# Fitting a Minibinder to a Single-Stranded DNA-Binding Protein

A protein surface that mixes aromatic, polar and charged side chains poses a chemical problem: a binder must cover the oily patches while replacing the hydrogen bonds that polar groups lose when water leaves. Here that surface belongs to a single-stranded DNA-binding protein from Brachybacterium, and the binder is a helical chain of 64 residues.

Target sequence: MKDATVITIRGNLTEDPQPKTQGNGAKLRVAVTDSYFDRESQTWKDLRSEFYTVFTGPALGANVLSSVRKGNPVVVTGRLSTNTWQDDAGTDRTDLQINADSVAVDLVWGSATYKGRLRLDTIPEHDPSTGEVLTPGEEEVTIPEEAVAVA

Starting binder: HVTEEDVEEFSPREMKDFLNQYLFNELPDMSGEDSIEKKFSIPRKYNGDLDGFREYIKSVARRQ

Co-folded model of the target and the binder:
Amino acid sequence: MKDATVITIRGNLTEDPQPKTQGNGAKLRVAVTDSYFDRESQTWKDLRSEFYTVFTGPALGANVLSSVRKGNPVVVTGRLSTNTWQDDAGTDRTDLQINADSVAVDLVWGSATYKGRLRLDTIPEHDPSTGEVLTPGEEEVTIPEEAVAVA
Amino acid sequence: HVTEEDVEEFSPREMKDFLNQYLFNELPDMSGEDSIEKKFSIPRKYNGDLDGFREYIKSVARRQ
Repeated sequence: MKDATVITIRGNLTEDPQPKTQGNGAKLRVAVTDSYFDRESQTWKDLRSEFYTVFTGPALGANVLSSVRKGNPVVVTGRLSTNTWQDDAGTDRTDLQINADSVAVDLVWGSATYKGRLRLDTIPEHDPSTGEVLTPGEEEVTIPEEAVAVA
Repeated sequence: HVTEEDVEEFSPREMKDFLNQYLFNELPDMSGEDSIEKKFSIPRKYNGDLDGFREYIKSVARRQ
């Protein structure tokens, strides 16, 4: 948006993604522990060990909320900012925040199946049995066929 | 799936990355930031003992 530091992080969700408490979109908490093994000293050296709060807009947020859970590995690209406050003990605290342009599942050790979504403003999804327009973005719920099987 | 034979070929970074996936995907009681940070310190327990770390990672692969 403004001149900002663009950052890419790779880490794991520390909790399930949550809807933002103010505004629309999602909030993620991502742990990054990047390190390497120094062969000369035979020790592990930390390059980065940080926690990030990631915010998304509404469309990305809906996809995040339905796609990933606590522990899942993700790659996030966005604009870095900091939020500084004083806690109850008077200690200055800094939260590293990213306004995400993208959140991706990291496939290094797992797999995923991409599920595309039709653009809502051009081709609304329909329930083929009733013709009603479906509301996209629900998390895993009972298959709609079960919901209408009573008929 | 990762096997013990695969782990014989892992670089240190690959072993750490596999461990991170296992800790977050297979042991979901990683609920607090303190608990997660403690779990991420496991490689440092094997400073000076990369072979020991590899044997530990093989044990993780066996649990999959």

All structures and binding effects described here are computed, and none is measured. Each trial swaps binder residues in the working design, the best version so far. At first that is the starting binder, which has no reliable modelled position on the target.

## Trial 1: F24N and N47L

Problem: What comes of putting polar asparagine in helix 2 and oily leucine in a loop?

Solution: F24N with N47L gives a poorer predicted binder. Neither version docks convincingly, so contacts cannot explain the difference.

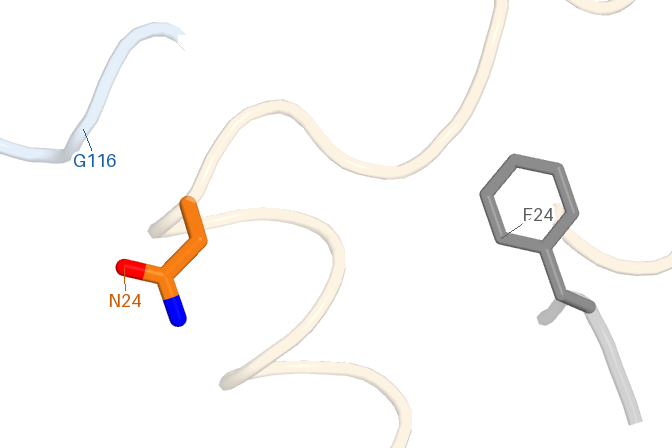
F24N near target Gly116, with the old binder overlaid on the new pose; in close-ups the old side chain is gray, the new one orange and target residues blue. These views use one predicted model apiece and draw its polar contacts as dashes; the text goes by what most predictions agree on, which may be fewer bonds.

## Trial 2: F18L and I36L

Problem: How does leucine compare with an aromatic ring in helix 2 and isoleucine in helix 3?

Solution: F18L and I36L are predicted to destabilize the complex. Both positions stay hydrophobic while changing shape, and the placement remains uncertain.

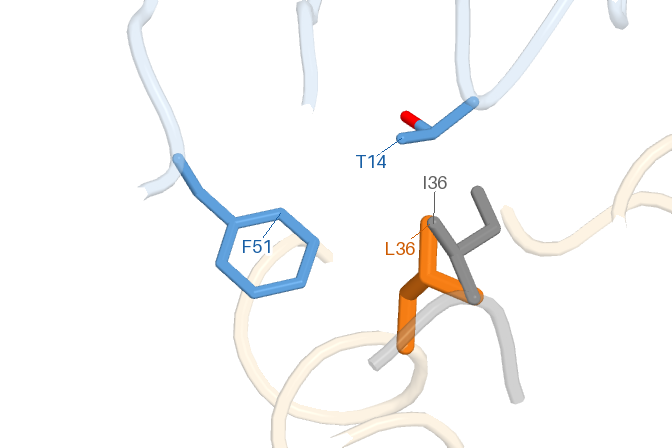
I36L with target Thr14 and Phe51, the old binder overlaid on the new pose.

## Trial 3: F10K and F24Y

Problem: What if one phenylalanine gives way to a positive charge and another gains a hydroxyl?

Solution: With F10K in a loop and F24Y in helix 2, the modelled interface deteriorates. No dependable contacts show why.

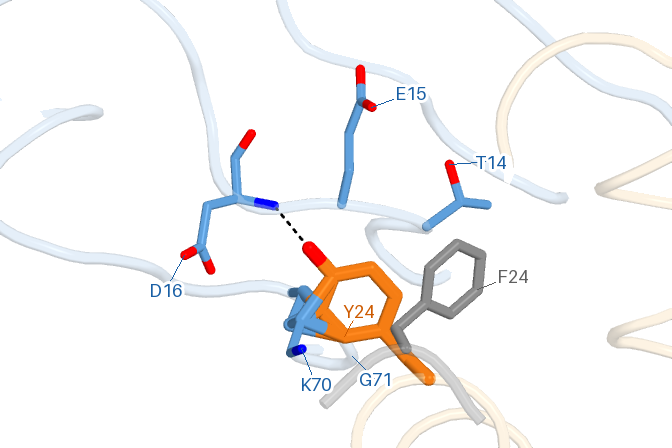
F24Y with target Thr14, Glu15, Asp16, Lys70 and Gly71, the old binder overlaid on the new pose.

## Trial 4: F24V, R44I and F53L

Problem: Do aliphatic side chains suit these positions in helices 2, 3 and 4?

Solution: F24V, R44I and F53L make a poorer predicted binder. Two rings and a charge disappear together, and the binder still has no settled position.

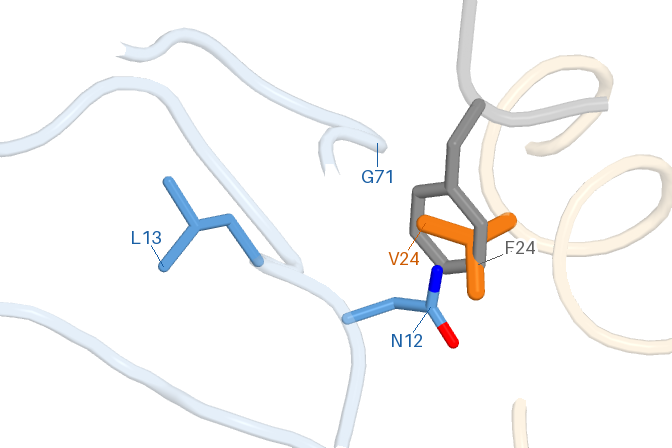
F24V with target Asn12, Leu13 and Gly71.

## Trial 5: E14W

Problem: What does a large indole ring do in place of an acid on helix 2?

Solution: E14W is predicted to destabilize the complex. Tryptophan offers plenty of surface to bury, but no trustworthy docking emerges.

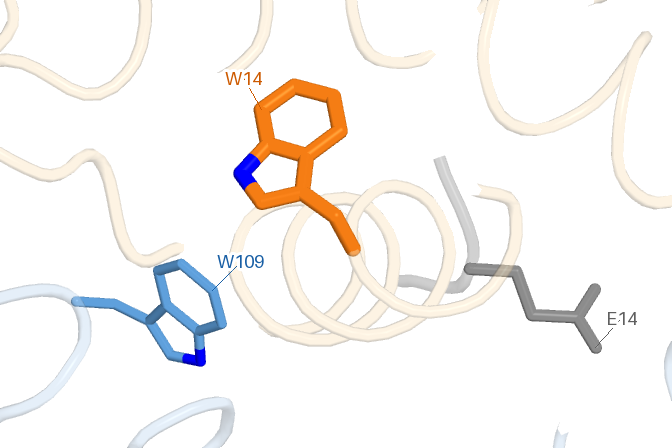
E14W beside target Trp109, the old binder overlaid on the new pose.

## Trial 6: F18M and Q21K

Problem: How does helix 2 fare with flexible methionine and positively charged lysine?

Solution: The modelled interface deteriorates with F18M and Q21K. The binding geometry is too uncertain to suggest a cause.

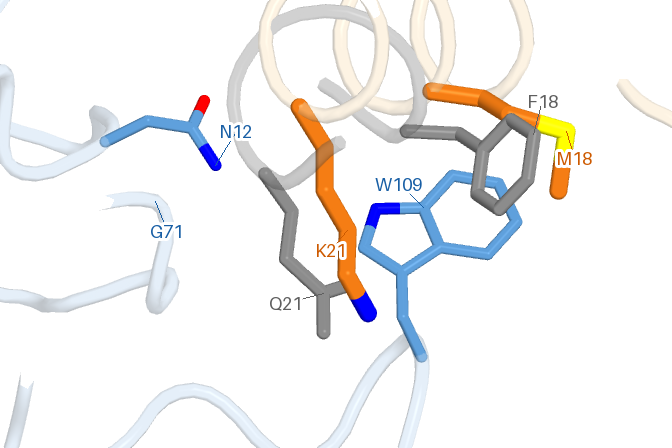
Q21K and F18M with target Asn12, Gly71 and Trp109, the old binder overlaid on the new pose.

## Trial 7: F10H and Q21R

Problem: What about a more polar ring in the loop and arginine on helix 2?

Solution: F10H with Q21R yields a poorer predicted binder, again without a reliable placement. Both positive residues tried at position 21 come with a second swap, so charge cannot be singled out.

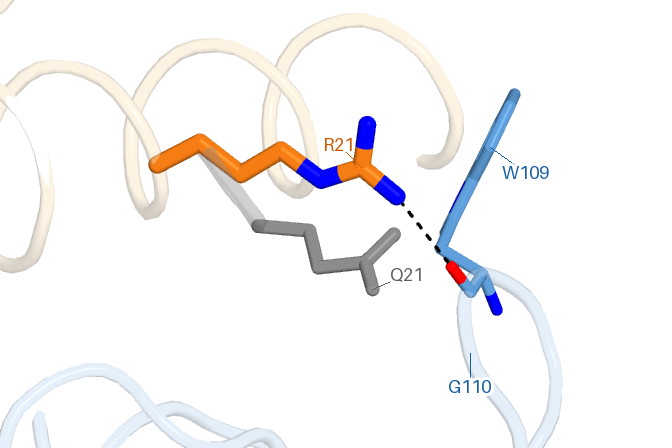
Q21R with target Trp109 and Gly110.

## Trial 8: F10Y and L50F

Problem: What follows from adding a hydroxyl in the loop and a ring in helix 4?

Solution: F10Y and L50F are predicted to destabilize the complex. The extra bulk leaves the docking unresolved.

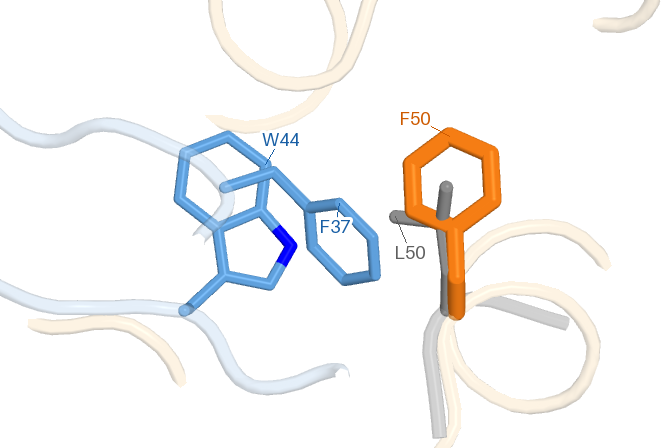
L50F with target Phe37 and Trp44, the old binder overlaid on the new pose.

## Trial 9: F18L and L50M

Problem: How does leucine in helix 2 combine with methionine in helix 4?

Solution: With F18L and L50M, the modelled interface deteriorates, and there are no reliable contacts to interpret. None of the swaps so far is carried forward.

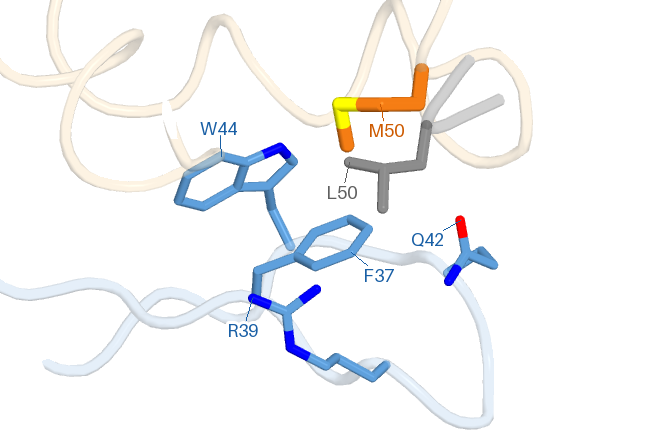
L50M with target Phe37, Arg39, Gln42 and Trp44.

## Trial 10: Q21N

Problem: What happens when an amide side chain on helix 2 becomes one carbon shorter?

Solution: Q21N is predicted to stabilize the complex and joins the working design. The binder now takes a well-defined position, with its Asn21 resting against Trp109 in a target loop.

This swap comes alone, so it earns the credit. A compact, neutral amide may fit beside the indole more easily than glutamine, lysine or arginine, though the earlier models are too uncertain to confirm that.

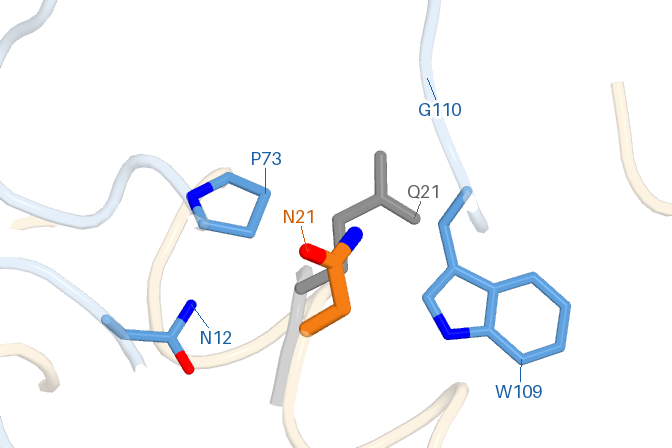
Q21N with target Asn12, Pro73, Trp109 and Gly110.

## Trial 11: I36V and S41A

Problem: What is the effect of trimming a carbon and a hydroxyl from helix 3?

Solution: I36V with S41A gives a better predicted binder, and both are kept. Binder Ile36 touches Thr33 and Phe51 on the target's strands, whereas valine touches only Phe51. Position 41 has no lasting target contact in either form, and binder Lys16 loses touch with target Ser35.

These contacts do not explain the gain. Alanine generally favors helices more than serine does, which may help, but neither swap is tested alone.

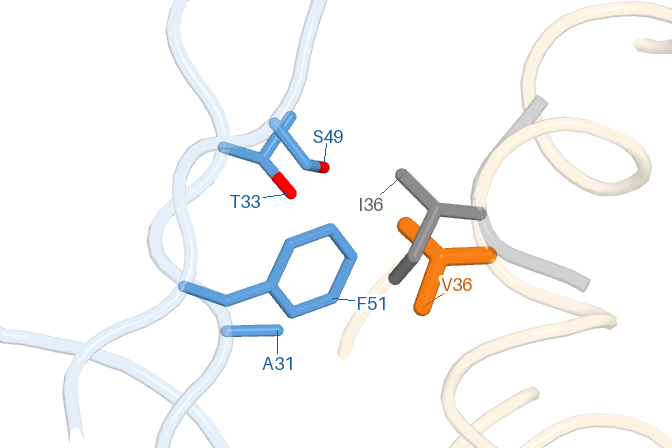
I36V with target Ala31, Thr33, Ser49 and Phe51.

## Trial 12: K16A and P43L

Problem: How do alanine in helix 2 and leucine in helix 3 suit target Trp44?

Solution: The modelled interface improves with K16A and P43L, and both enter the working design. Each position lies against target Trp44 before and after. Nonpolar side chains plausibly suit that ring, and replacing proline also restores a backbone NH to the helix.

Elsewhere, binder Asn20 gains a hydrogen bond to target Asn12, and the backbones of binder Pro28 and Met30 form hydrogen bonds with target Lys70. Binder Ser31 leaves that lysine, while binder Glu33 loses its contact with target Thr14 and its salt bridge to target Arg29. The benefit may come from this wider rearrangement.

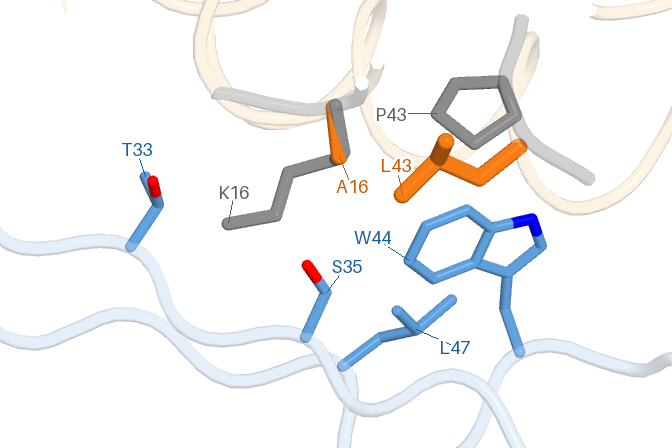
K16A and P43L with target Thr33, Ser35, Trp44 and Leu47.

## Trial 13: N20K, S35I and F40H

Problem: What results from lysine in helix 2 together with isoleucine and histidine in helix 3?

Solution: N20K, S35I and F40H are predicted to stabilize the complex, and all are carried forward. Binder Asn20 hydrogen-bonds to target Asn12 and Thr33; lysine keeps only the Asn12 bond and brings its charge near target Arg10, which is also positive. Binder His40 lies against target Leu47 and Arg48, as phenylalanine does, and position 35 stays without a persistent target contact.

Binder Asp17 gains a salt bridge to target Arg10 and a hydrogen bond to target Trp109, and binder Pro12 meets target Arg39. These gains may outweigh both the repulsion and binder Asn25's lost backbone hydrogen bonds with target Gly71 and Asn72. No single swap can claim the result.

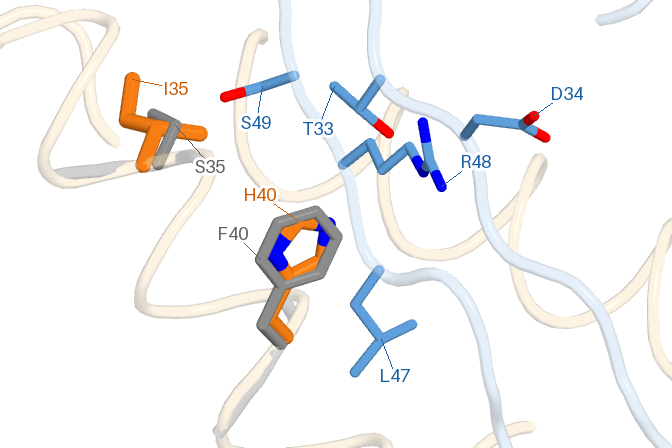
F40H and S35I with target Thr33, Asp34, Leu47, Arg48 and Ser49.

## Trial 14: D17E and K20L

Problem: How does helix 2 respond to a longer acid and a neutral neighbor beside target Arg10?

Solution: D17E with K20L makes a poorer predicted binder, so the working design stands. Binder Glu17 keeps the salt bridge to target Arg10 and still touches target Trp109, but loses aspartate's hydrogen bond to that tryptophan. Binder Leu20 removes the repulsion, yet cannot hydrogen-bond to target Asn12 and only grazes it and Thr33.

New contacts from binder Phe24 to target Thr14 and binder Leu43 to target Leu47 apparently do not compensate. The lost hydrogen bonds seem to matter more than the relieved repulsion.

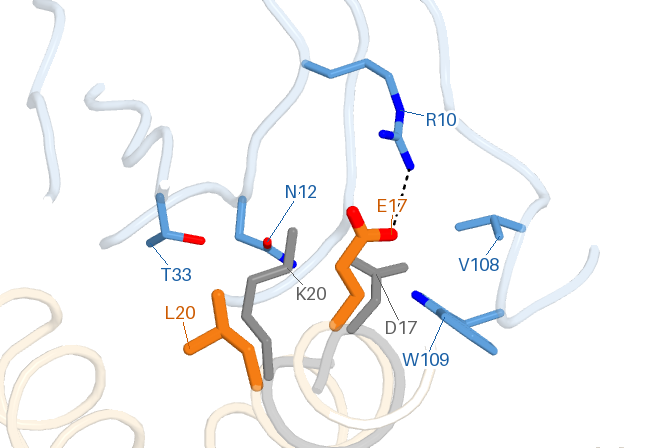
D17E and K20L with target Arg10, Asn12, Thr33, Val108 and Trp109.

## Trial 15: F18Y and D51E

Problem: What do an added hydroxyl on helix 2 and a longer acid on helix 4 contribute?

Solution: F18Y and D51E leave predicted binding about the same, and neither is kept. Either ring at binder position 18 sits against target Trp109, and neither acid at position 51 holds a target contact. Both conservative swaps appear to be tolerated.

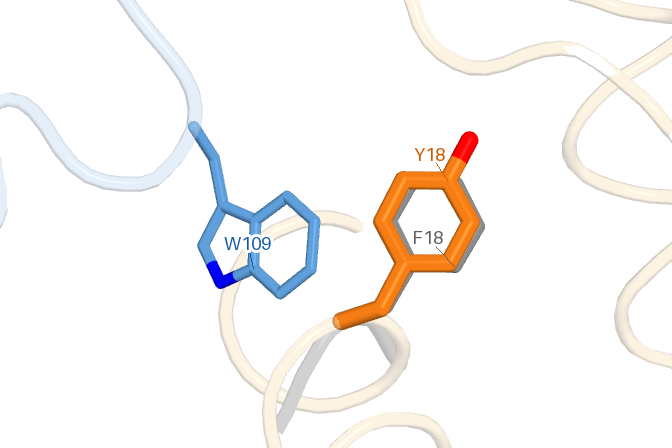
F18Y beside target Trp109.

## Trial 16: N21Y and N47R

Problem: How do larger side chains fare in place of asparagines in helix 2 and a loop?

Solution: The modelled interface deteriorates with N21Y and N47R, and both are dropped. Binder Tyr21 still touches target Trp109. Binder Arg47 keeps the contact with target Thr43 but loses asparagine's hydrogen bond to the backbone of target Trp44.

Binder Lys20 also loses its bond to target Asn12, while Lys20, Lys39 and His40 form new interactions with target Thr33. The missing hydrogen bonds could explain the decline, although the two swaps cannot be separated.

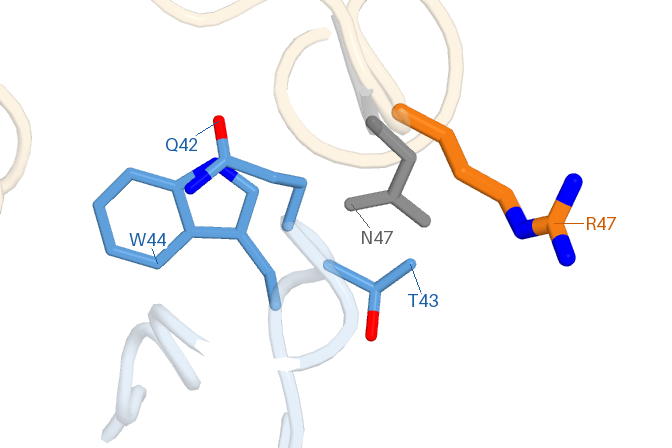
N47R with target Gln42, Thr43 and Trp44.

## The final design

The best design comes from trial 13 and carries K16A, N20K, Q21N, S35I, I36V, F40H, S41A and P43L. It is a far better predicted binder than the start, with a confidently modelled interface.

Final binder: HVTEEDVEEFSPREMADFLKNYLFNELPDMSGEDIVEKKHAILRKYNGDLDGFREYIKSVARRQ

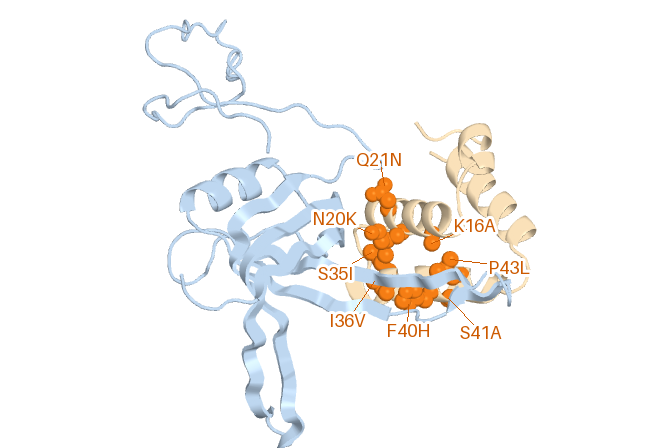
The whole final complex, with the target pale blue, the binder pale orange and side chains that differ from the start as orange spheres.

## What this target wants

The predictions favor enclosing two target tryptophans. Trp109 is met by binder Val2, Phe10, Asp17, an aromatic ring at 18 and a compact amide at 21. Trp44 is met by nonpolar binder Pro12, Ala16, Leu43 and Phe53, with binder Leu50 covering target Phe37.

Polar partners appear to hold this fit in register: a short acid at binder position 17 for target Arg10 and Trp109, a hydrogen-bonding side chain at 20 for target Asn12, and asparagine at 47 for the target's Trp44 backbone. The binder's loop backbones add bonds to target Lys70 and Gln42.

The predictions argue against long or bulky residues at binder position 21, and against trading hydrogen bonds at 17, 20 or 47 for size or oiliness. Most of that evidence comes from combined swaps, so the overall pattern is firmer than the verdict on any one residue.